Target: pullulanase from Bacillales.

Target sequence: MNITGHKVNKLEDPFGILSGERYEFFLDIEVPKDDELYTENGLKLKVLYIIEEGNSRISHYHIIENTTEKILDFELEEDEVKMVEAYCKEHVNEAD

Starting minibinder sequence: NPGPLSPEEEREVRRLVREIEEVLRELQGHPEFSIMISVLETLKRTGDIKFMRRLLNFARKAAQ

Computed backbone of the complex, before any changes:
């Protein structure tokens, strides 16, 4: 799996109860043609990334097929999740 | 919420969490889905019934 681009937005807390910061990433991703996830349309990850008390983590994510915008019922492997986590950490300072 | 929840409050928390999760399953593509999930995650740790009701109302409005 390769990450080929992204968008990132800082989310606002409408209730004023969240500690830390929340960011929504949209990651453009490519998978090998022999992967179950492979599609000609391409894929996106929608990722909720949290920074709280100097710690960061992925809270949740969706795998989205481009063009159709369909949320796919697949899970990333543990090494893929760690790759996404590292990418979000590297790029979070780019948020609006 | 101060201290431990009463049995009645625990039942209400479980009911509210179930209802919020049900509504959120219908909102997975909604622009505010991610923040609502994060708010729910926080409220599950605190057991704050008042804010859970506010989140449920907010989610229901988003679902229209």
């Amino acid at each position: 799996m390769n990450i080929t681009g992204h968008k990132v937005n800082k989310l606002e807390d409408p209730f004023g109860i969240l500690s830390g910061e929340r960011y929504e990433f949209f990651l453009d991703i490519e998978v090998p043609k022999d992967d179950e996830l492979y599609t000609e349309n391409g894929l996106k990850l929608k990722v909720l990334y949290i920074i709280e008390e100097g710690n960061s983590r992925i809270s949740h994510y969706h795998i989205i097929e481009n063009t159709t915008e369909k949320i796919l019922d697949f899970e990333l492997e543990e090494d893929e999740v760690k790759m996404v986590e590292a990418y979000c950490k590297e790029h979070v300072n780019e948020a609006d | 919420n101060p201290g431990p929840l009463s049995p009645e409050e625990e039942r209400e928390v479980r009911r509210l969490v179930r209802e919020i999760e049900e509504v959120l399953r219908e909102l997975q593509g909604h622009p505010e889905f991610s923040i609502m999930i994060s708010v729910l995650e926080t409220l599950k740790r605190t057991g704050d019934i008042k804010f859970m009701r506010r989140l449920l109302n907010f989610a229901r409005k988003a679902a229209q």

All structures and binding outcomes here were computed predictions, and none was measured in an experiment.

## Mutant 1: P31→Y + T42→L

Predicted binding after P31→Y + T42→L was far worse than that of the starting binder, the first template. Binder loop residue P31 had only grazed target E24, while T42 in helix 2 had rested on target L18. The mutant could not be placed reliably, and neither mutation could be blamed alone.

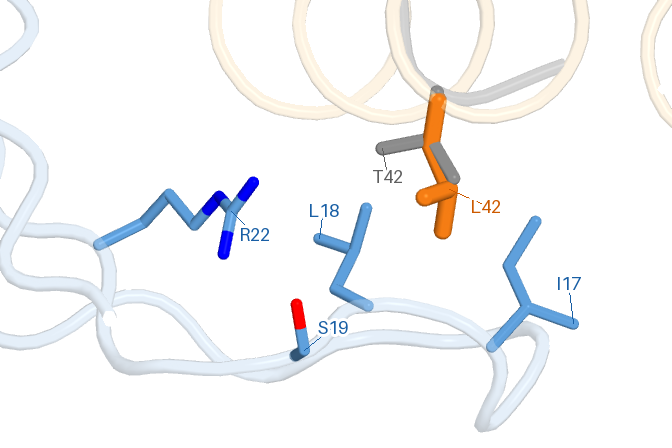
T42→L laid onto the template's pose near target I17, L18 and R22, with the old side chain gray, the new one orange and target residues blue. Only one of the repeated predictions is pictured each time, with dashes for its possible hydrogen bonds; some don't hold up in repeat predictions, and the text doesn't count them.

## Mutant 2: T42→Y

Taking on T42→Y cost the binder predicted binding. No dependable pose showed what became of the contact with target L18, but the aromatic ring may have been too bulky for the space threonine occupied.

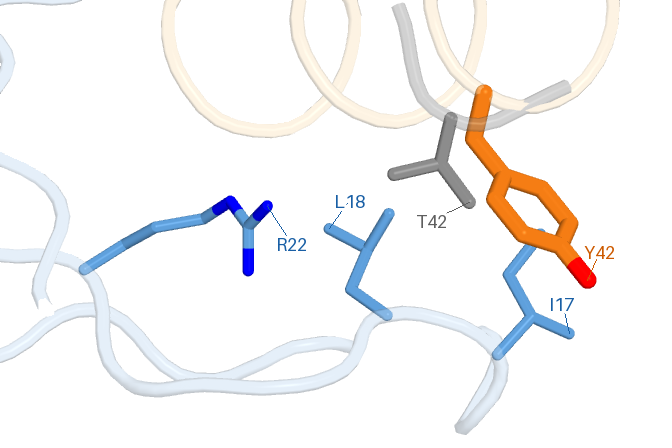
T42→Y beside target I17, L18 and R22.

## Mutant 3: E41→Y

E41→Y seemed to diminish modelled affinity. In the template, this helix 2 glutamate formed a salt bridge with target R57. The mutant's placement was uncertain, but a neutral tyrosine could not have supplied that charge pairing, which may explain the loss.

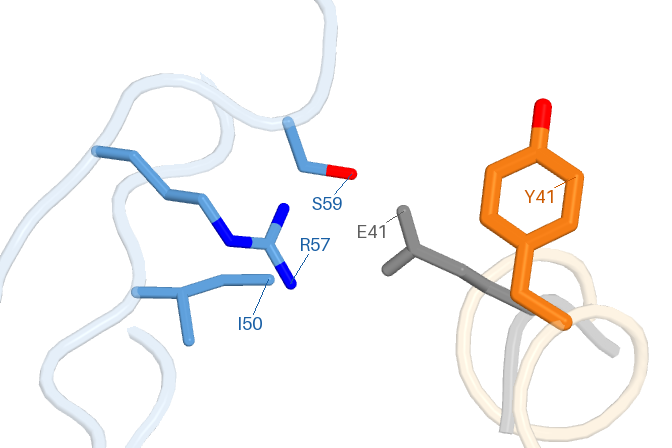
E41→Y near target I50, R57 and S59.

## Mutant 4: S38→D

With S38→D, predicted binding moved upward, and the mutant became the template. The helix 2 serine had hydrogen-bonded to target R22. Aspartate made a salt bridge with that arginine, hydrogen-bonded to target S59 and H60, and nestled against target L18, R22 and L48. A short carboxylate apparently suited this cluster of positive charge and polar groups on the target's strands.

Binder S34 and I37 also gained contacts with target H60, and binder I35 with target R22. In exchange, I35 left target E12 and D13, and binder Q28 stopped packing against target H62.

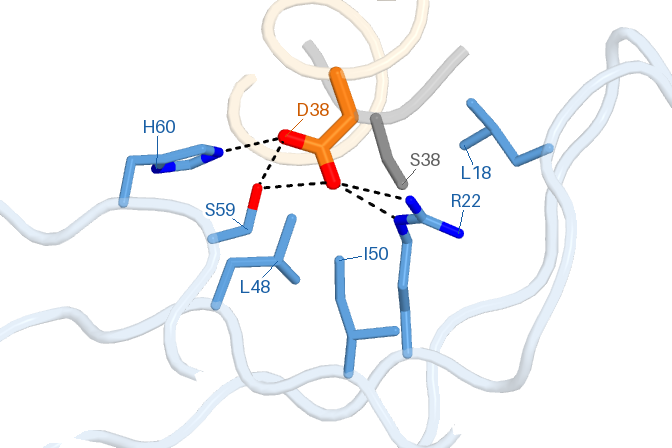
S38→D among target L18, R22, L48, S59 and H60.

## Mutant 5: V39→N

V39→N sharply lowered computed affinity. The helix 2 valine had sat against F15, I17 and L18, a hydrophobic patch on a target loop. No reliable pose emerged, but burying a polar amide there would probably have cost it its hydrogen bonds to water with little in return.

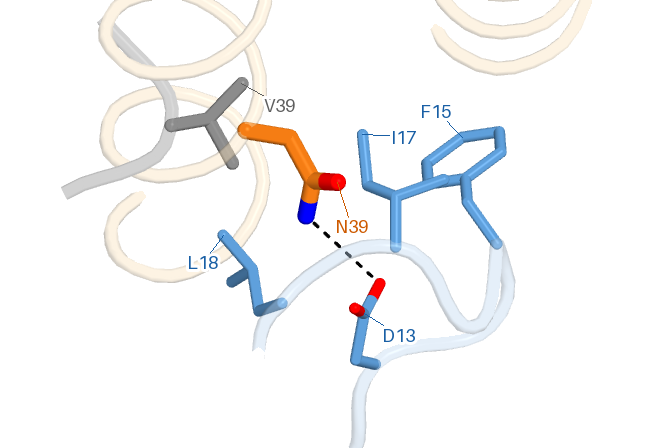
V39→N facing target F15, I17 and L18.

## Mutant 6: V39→W + F58→N

In the V39→W + F58→N mutant, predicted binding was far weaker than in the template. Both original residues had touched target F15, with F58 reaching it from helix 3. Tryptophan may have crowded the loop while asparagine removed an aromatic partner, but the pose was uncertain and the effects could not be separated.

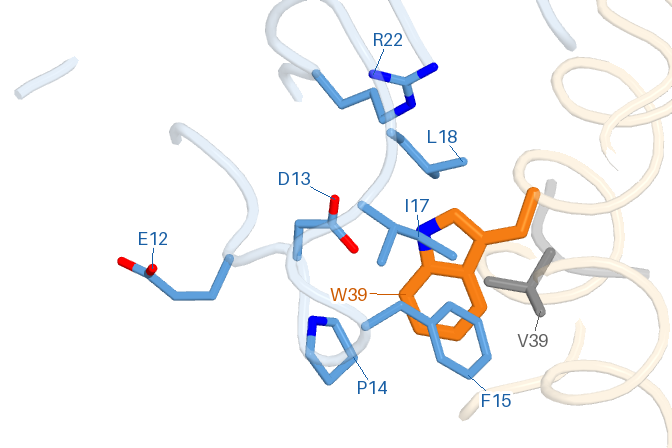
V39→W near target P14, F15, I17 and L18.

## Mutant 7: V39→M

Modelled binding after V39→M was worse than the template's. Methionine kept target F15 and L18 but traded I17 for P14. Despite some new contacts elsewhere, binder S34 lost its hold on target L48 and H60, and binder D38 came off target L18. The longer chain probably shifted the helix, suggesting that shape mattered here as well as hydrophobicity.

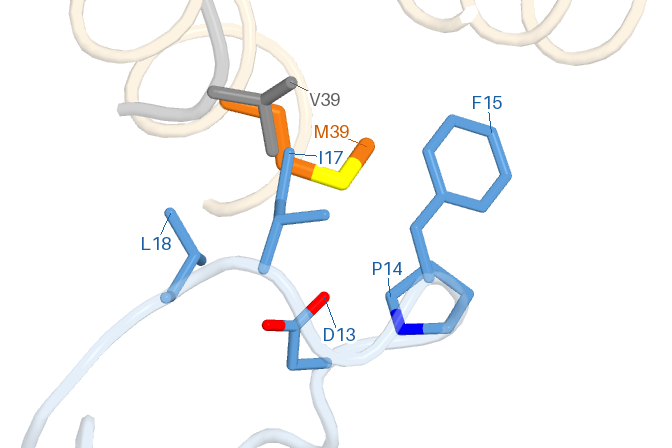
V39→M beside target P14, F15, I17 and L18.

## Mutant 8: F58→Y

Giving the binder F58→Y improved predicted binding, and the mutation joined S38→D in the template. Tyrosine preserved the contact with target F15 and also reached target P14. Aromatic rings often pack well against proline, so broader coverage of the loop plausibly explained the gain.

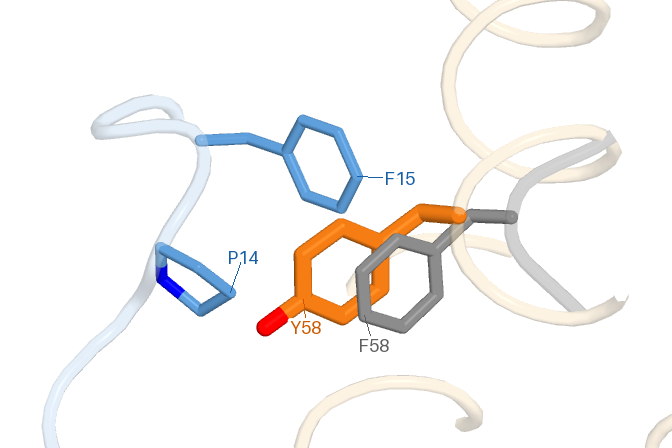
F58→Y next to target P14 and F15.

## Mutant 9: F33→W + D38→H

F33→W + D38→H appeared to diminish predicted affinity greatly. Binder F33, in helix 2, had leaned on target H62, and binder D38 had paired with target R22. Losing the negative charge was a plausible cause, but the mutant had no trustworthy pose, and the larger ring at 33 could also have contributed.

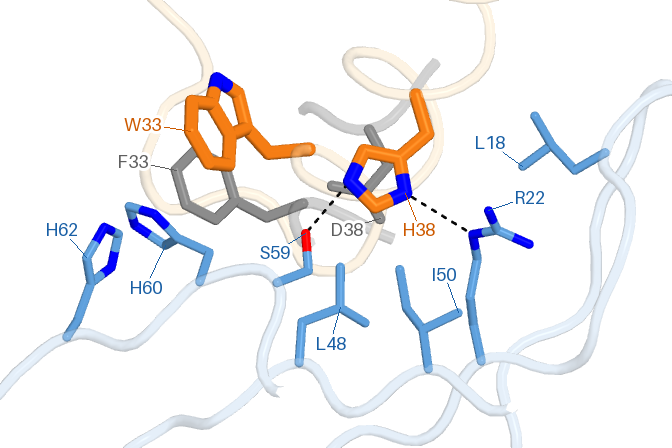
F33→W + D38→H near target R22, S59, H60 and H62.

## Mutant 10: D38→S

D38→S sent computed binding steeply downward. The restored serine still hydrogen-bonded to target R22, but lacked the salt bridge, the hydrogen bonds to target S59 and H60, and the contact with target L48. Binder Q28 and I35 recovered their earlier contacts, evidently too little to compensate.

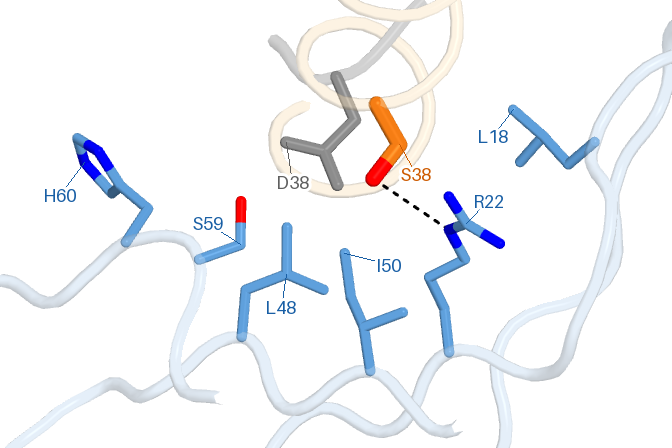
D38→S among target R22, L48, S59 and H60.

## Mutant 11: D38→E

D38→E lowered expected affinity by a large margin. Glutamate kept the salt bridge to target R22 and the hydrogen bond to target S59, but not the one to H60. Binder Q28 also lost target K46 and I71, and binder S34 lost target L48. Charge alone seemed insufficient, since an extra methylene apparently disturbed the surrounding fit.

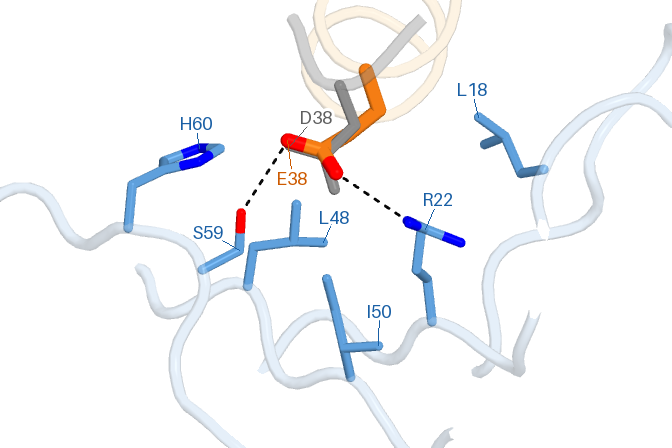
D38→E beside target R22, L48, S59 and H60.

## Mutant 12: G29→H

The G29→H mutant was predicted to bind about as strongly as the template, which was kept. This binder loop glycine had no lasting target contact. Histidine lay against target E69 and hydrogen-bonded to its backbone, and the contacts did not explain why this brought no benefit.

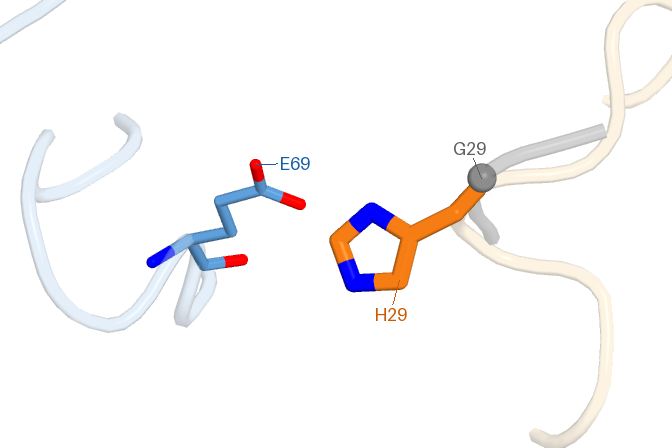
G29→H next to target E69.

## Mutant 13: Y58→S

After Y58→S, predicted binding was worse than the template's. Serine still touched target F15 but no longer reached P14, consistent with a need for a broad ring over this part of the loop.

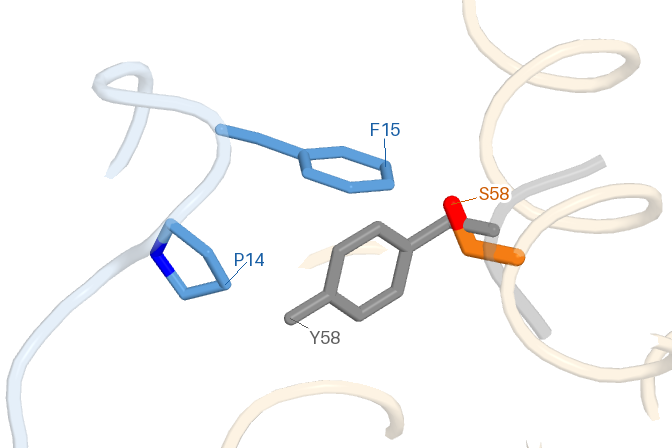
Y58→S near target P14 and F15.

## Mutant 14: Y58→N

Introducing Y58→N resulted in a loss of modelled binding. Like serine, asparagine kept target F15 and lost P14, and binder V39 and T42 also parted from target I17. Both results suggested that polarity could not substitute for tyrosine's aromatic surface.

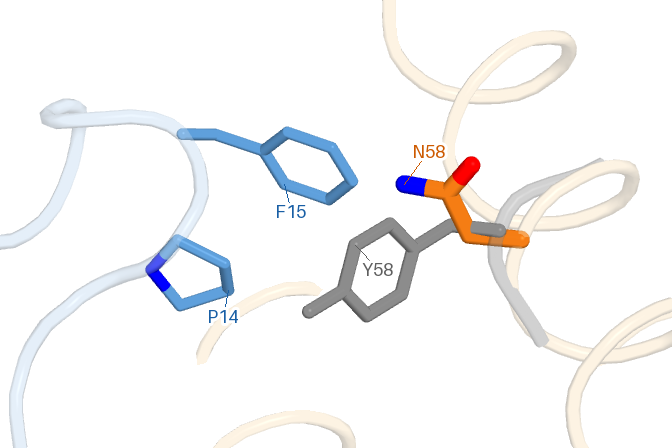
Y58→N beside target P14 and F15.

## Mutant 15: Q28→E

Q28→E seemed to leave predicted affinity about intact, and it was not carried forward. Either residue at this binder loop position touched target I71 and made a backbone hydrogen bond to target K46. Neither interaction required a charged side chain, which probably explained the tolerance.

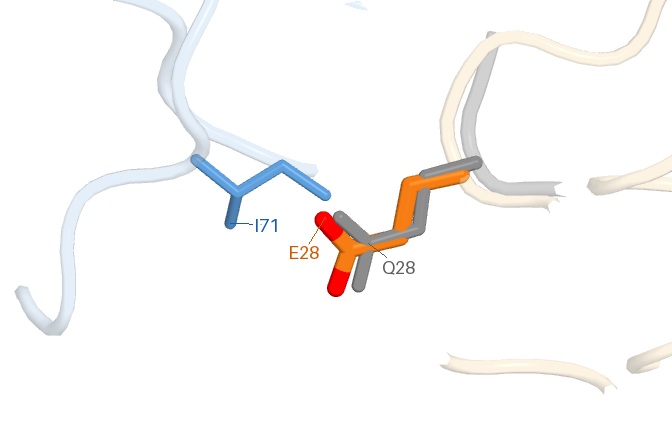
Q28→E next to target I71.

## Mutant 16: D38→I

With D38→I, computed binding fell a long way. No convincing pose was found. Isoleucine's hydrocarbon side chain could neither pair with target R22 nor hydrogen-bond to target S59 and H60, so it presumably left those groups without a partner.

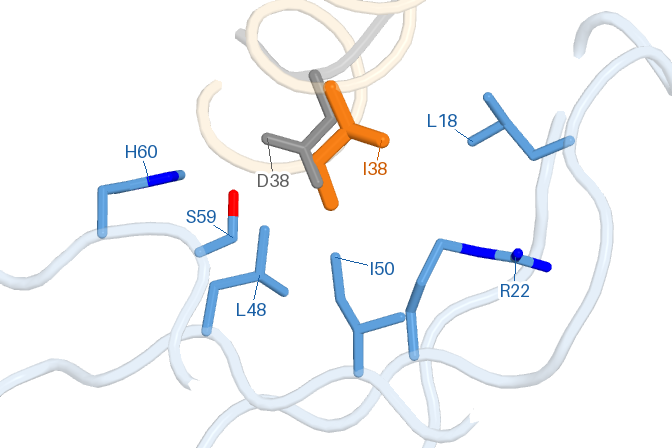
D38→I among target R22, L48, S59 and H60.

## Mutant 17: F33→D + D38→Y

F33→D + D38→Y severely lowered predicted affinity. The pair removed both the ring that met target H62 and the carboxylate that engaged target R22, and the binder's placement became uncertain. The result matched the other replacements of D38, although the share due to F33→D was unknown.

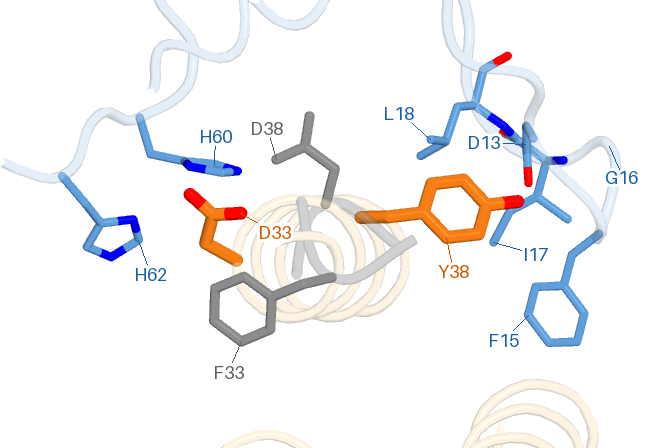
F33→D + D38→Y laid onto the template's pose, with target F15, I17, L18, H60 and H62.

## Mutant 18: F51→I + L55→V

In the F51→I + L55→V mutant, predicted binding was stronger than in the template, and both helix 3 mutations were kept. Binder I51 retained target I17 but gave up F15, while binder V55 still met F15. In helix 2, I35 regained target E12 and D13, M36 reached target F15, and V39 lost target I17. The smaller side chains may have let the binder settle better around the loop, though neither was tested alone.

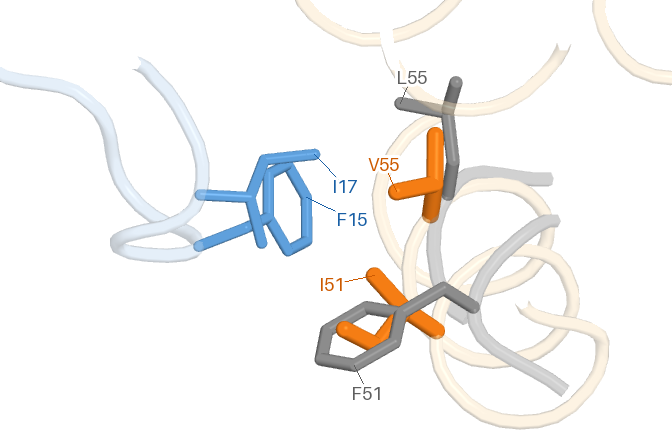
F51→I + L55→V beside target F15 and I17.

## Final design

The best design carried S38→D + F51→I + L55→V + F58→Y. It was predicted to bind far better than the starting binder, with a confidently modelled interface.

Final sequence: NPGPLSPEEEREVRRLVREIEEVLRELQGHPEFSIMIDVLETLKRTGDIKIMRRVLNYARKAAQ

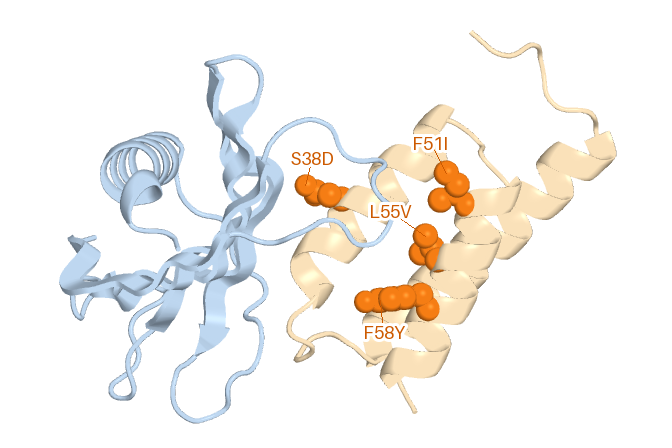
The final complex, with the target pale blue, the binder pale orange and the side chains that differ from the start as orange spheres.

## What the predictions favored

The clearest preference was for aspartate at binder position 38, facing target R22, S59 and H60. Serine, isoleucine and even glutamate fared far worse. Binder S34 and I37 supported this polar center through contacts with target H60.

The target loop from L11 to L18 favored closely fitted, mostly hydrophobic partners: binder I35, M36 and L43, a compact valine at 39, the isoleucine and valine pair at 51 and 55, and tyrosine at 58 across target P14 and F15.

The predictions argued against polar or longer side chains at binder position 39, small polar ones at 58, and tyrosine in place of E41 or T42. The mutations tried at binder loop positions 28 and 29 made little difference.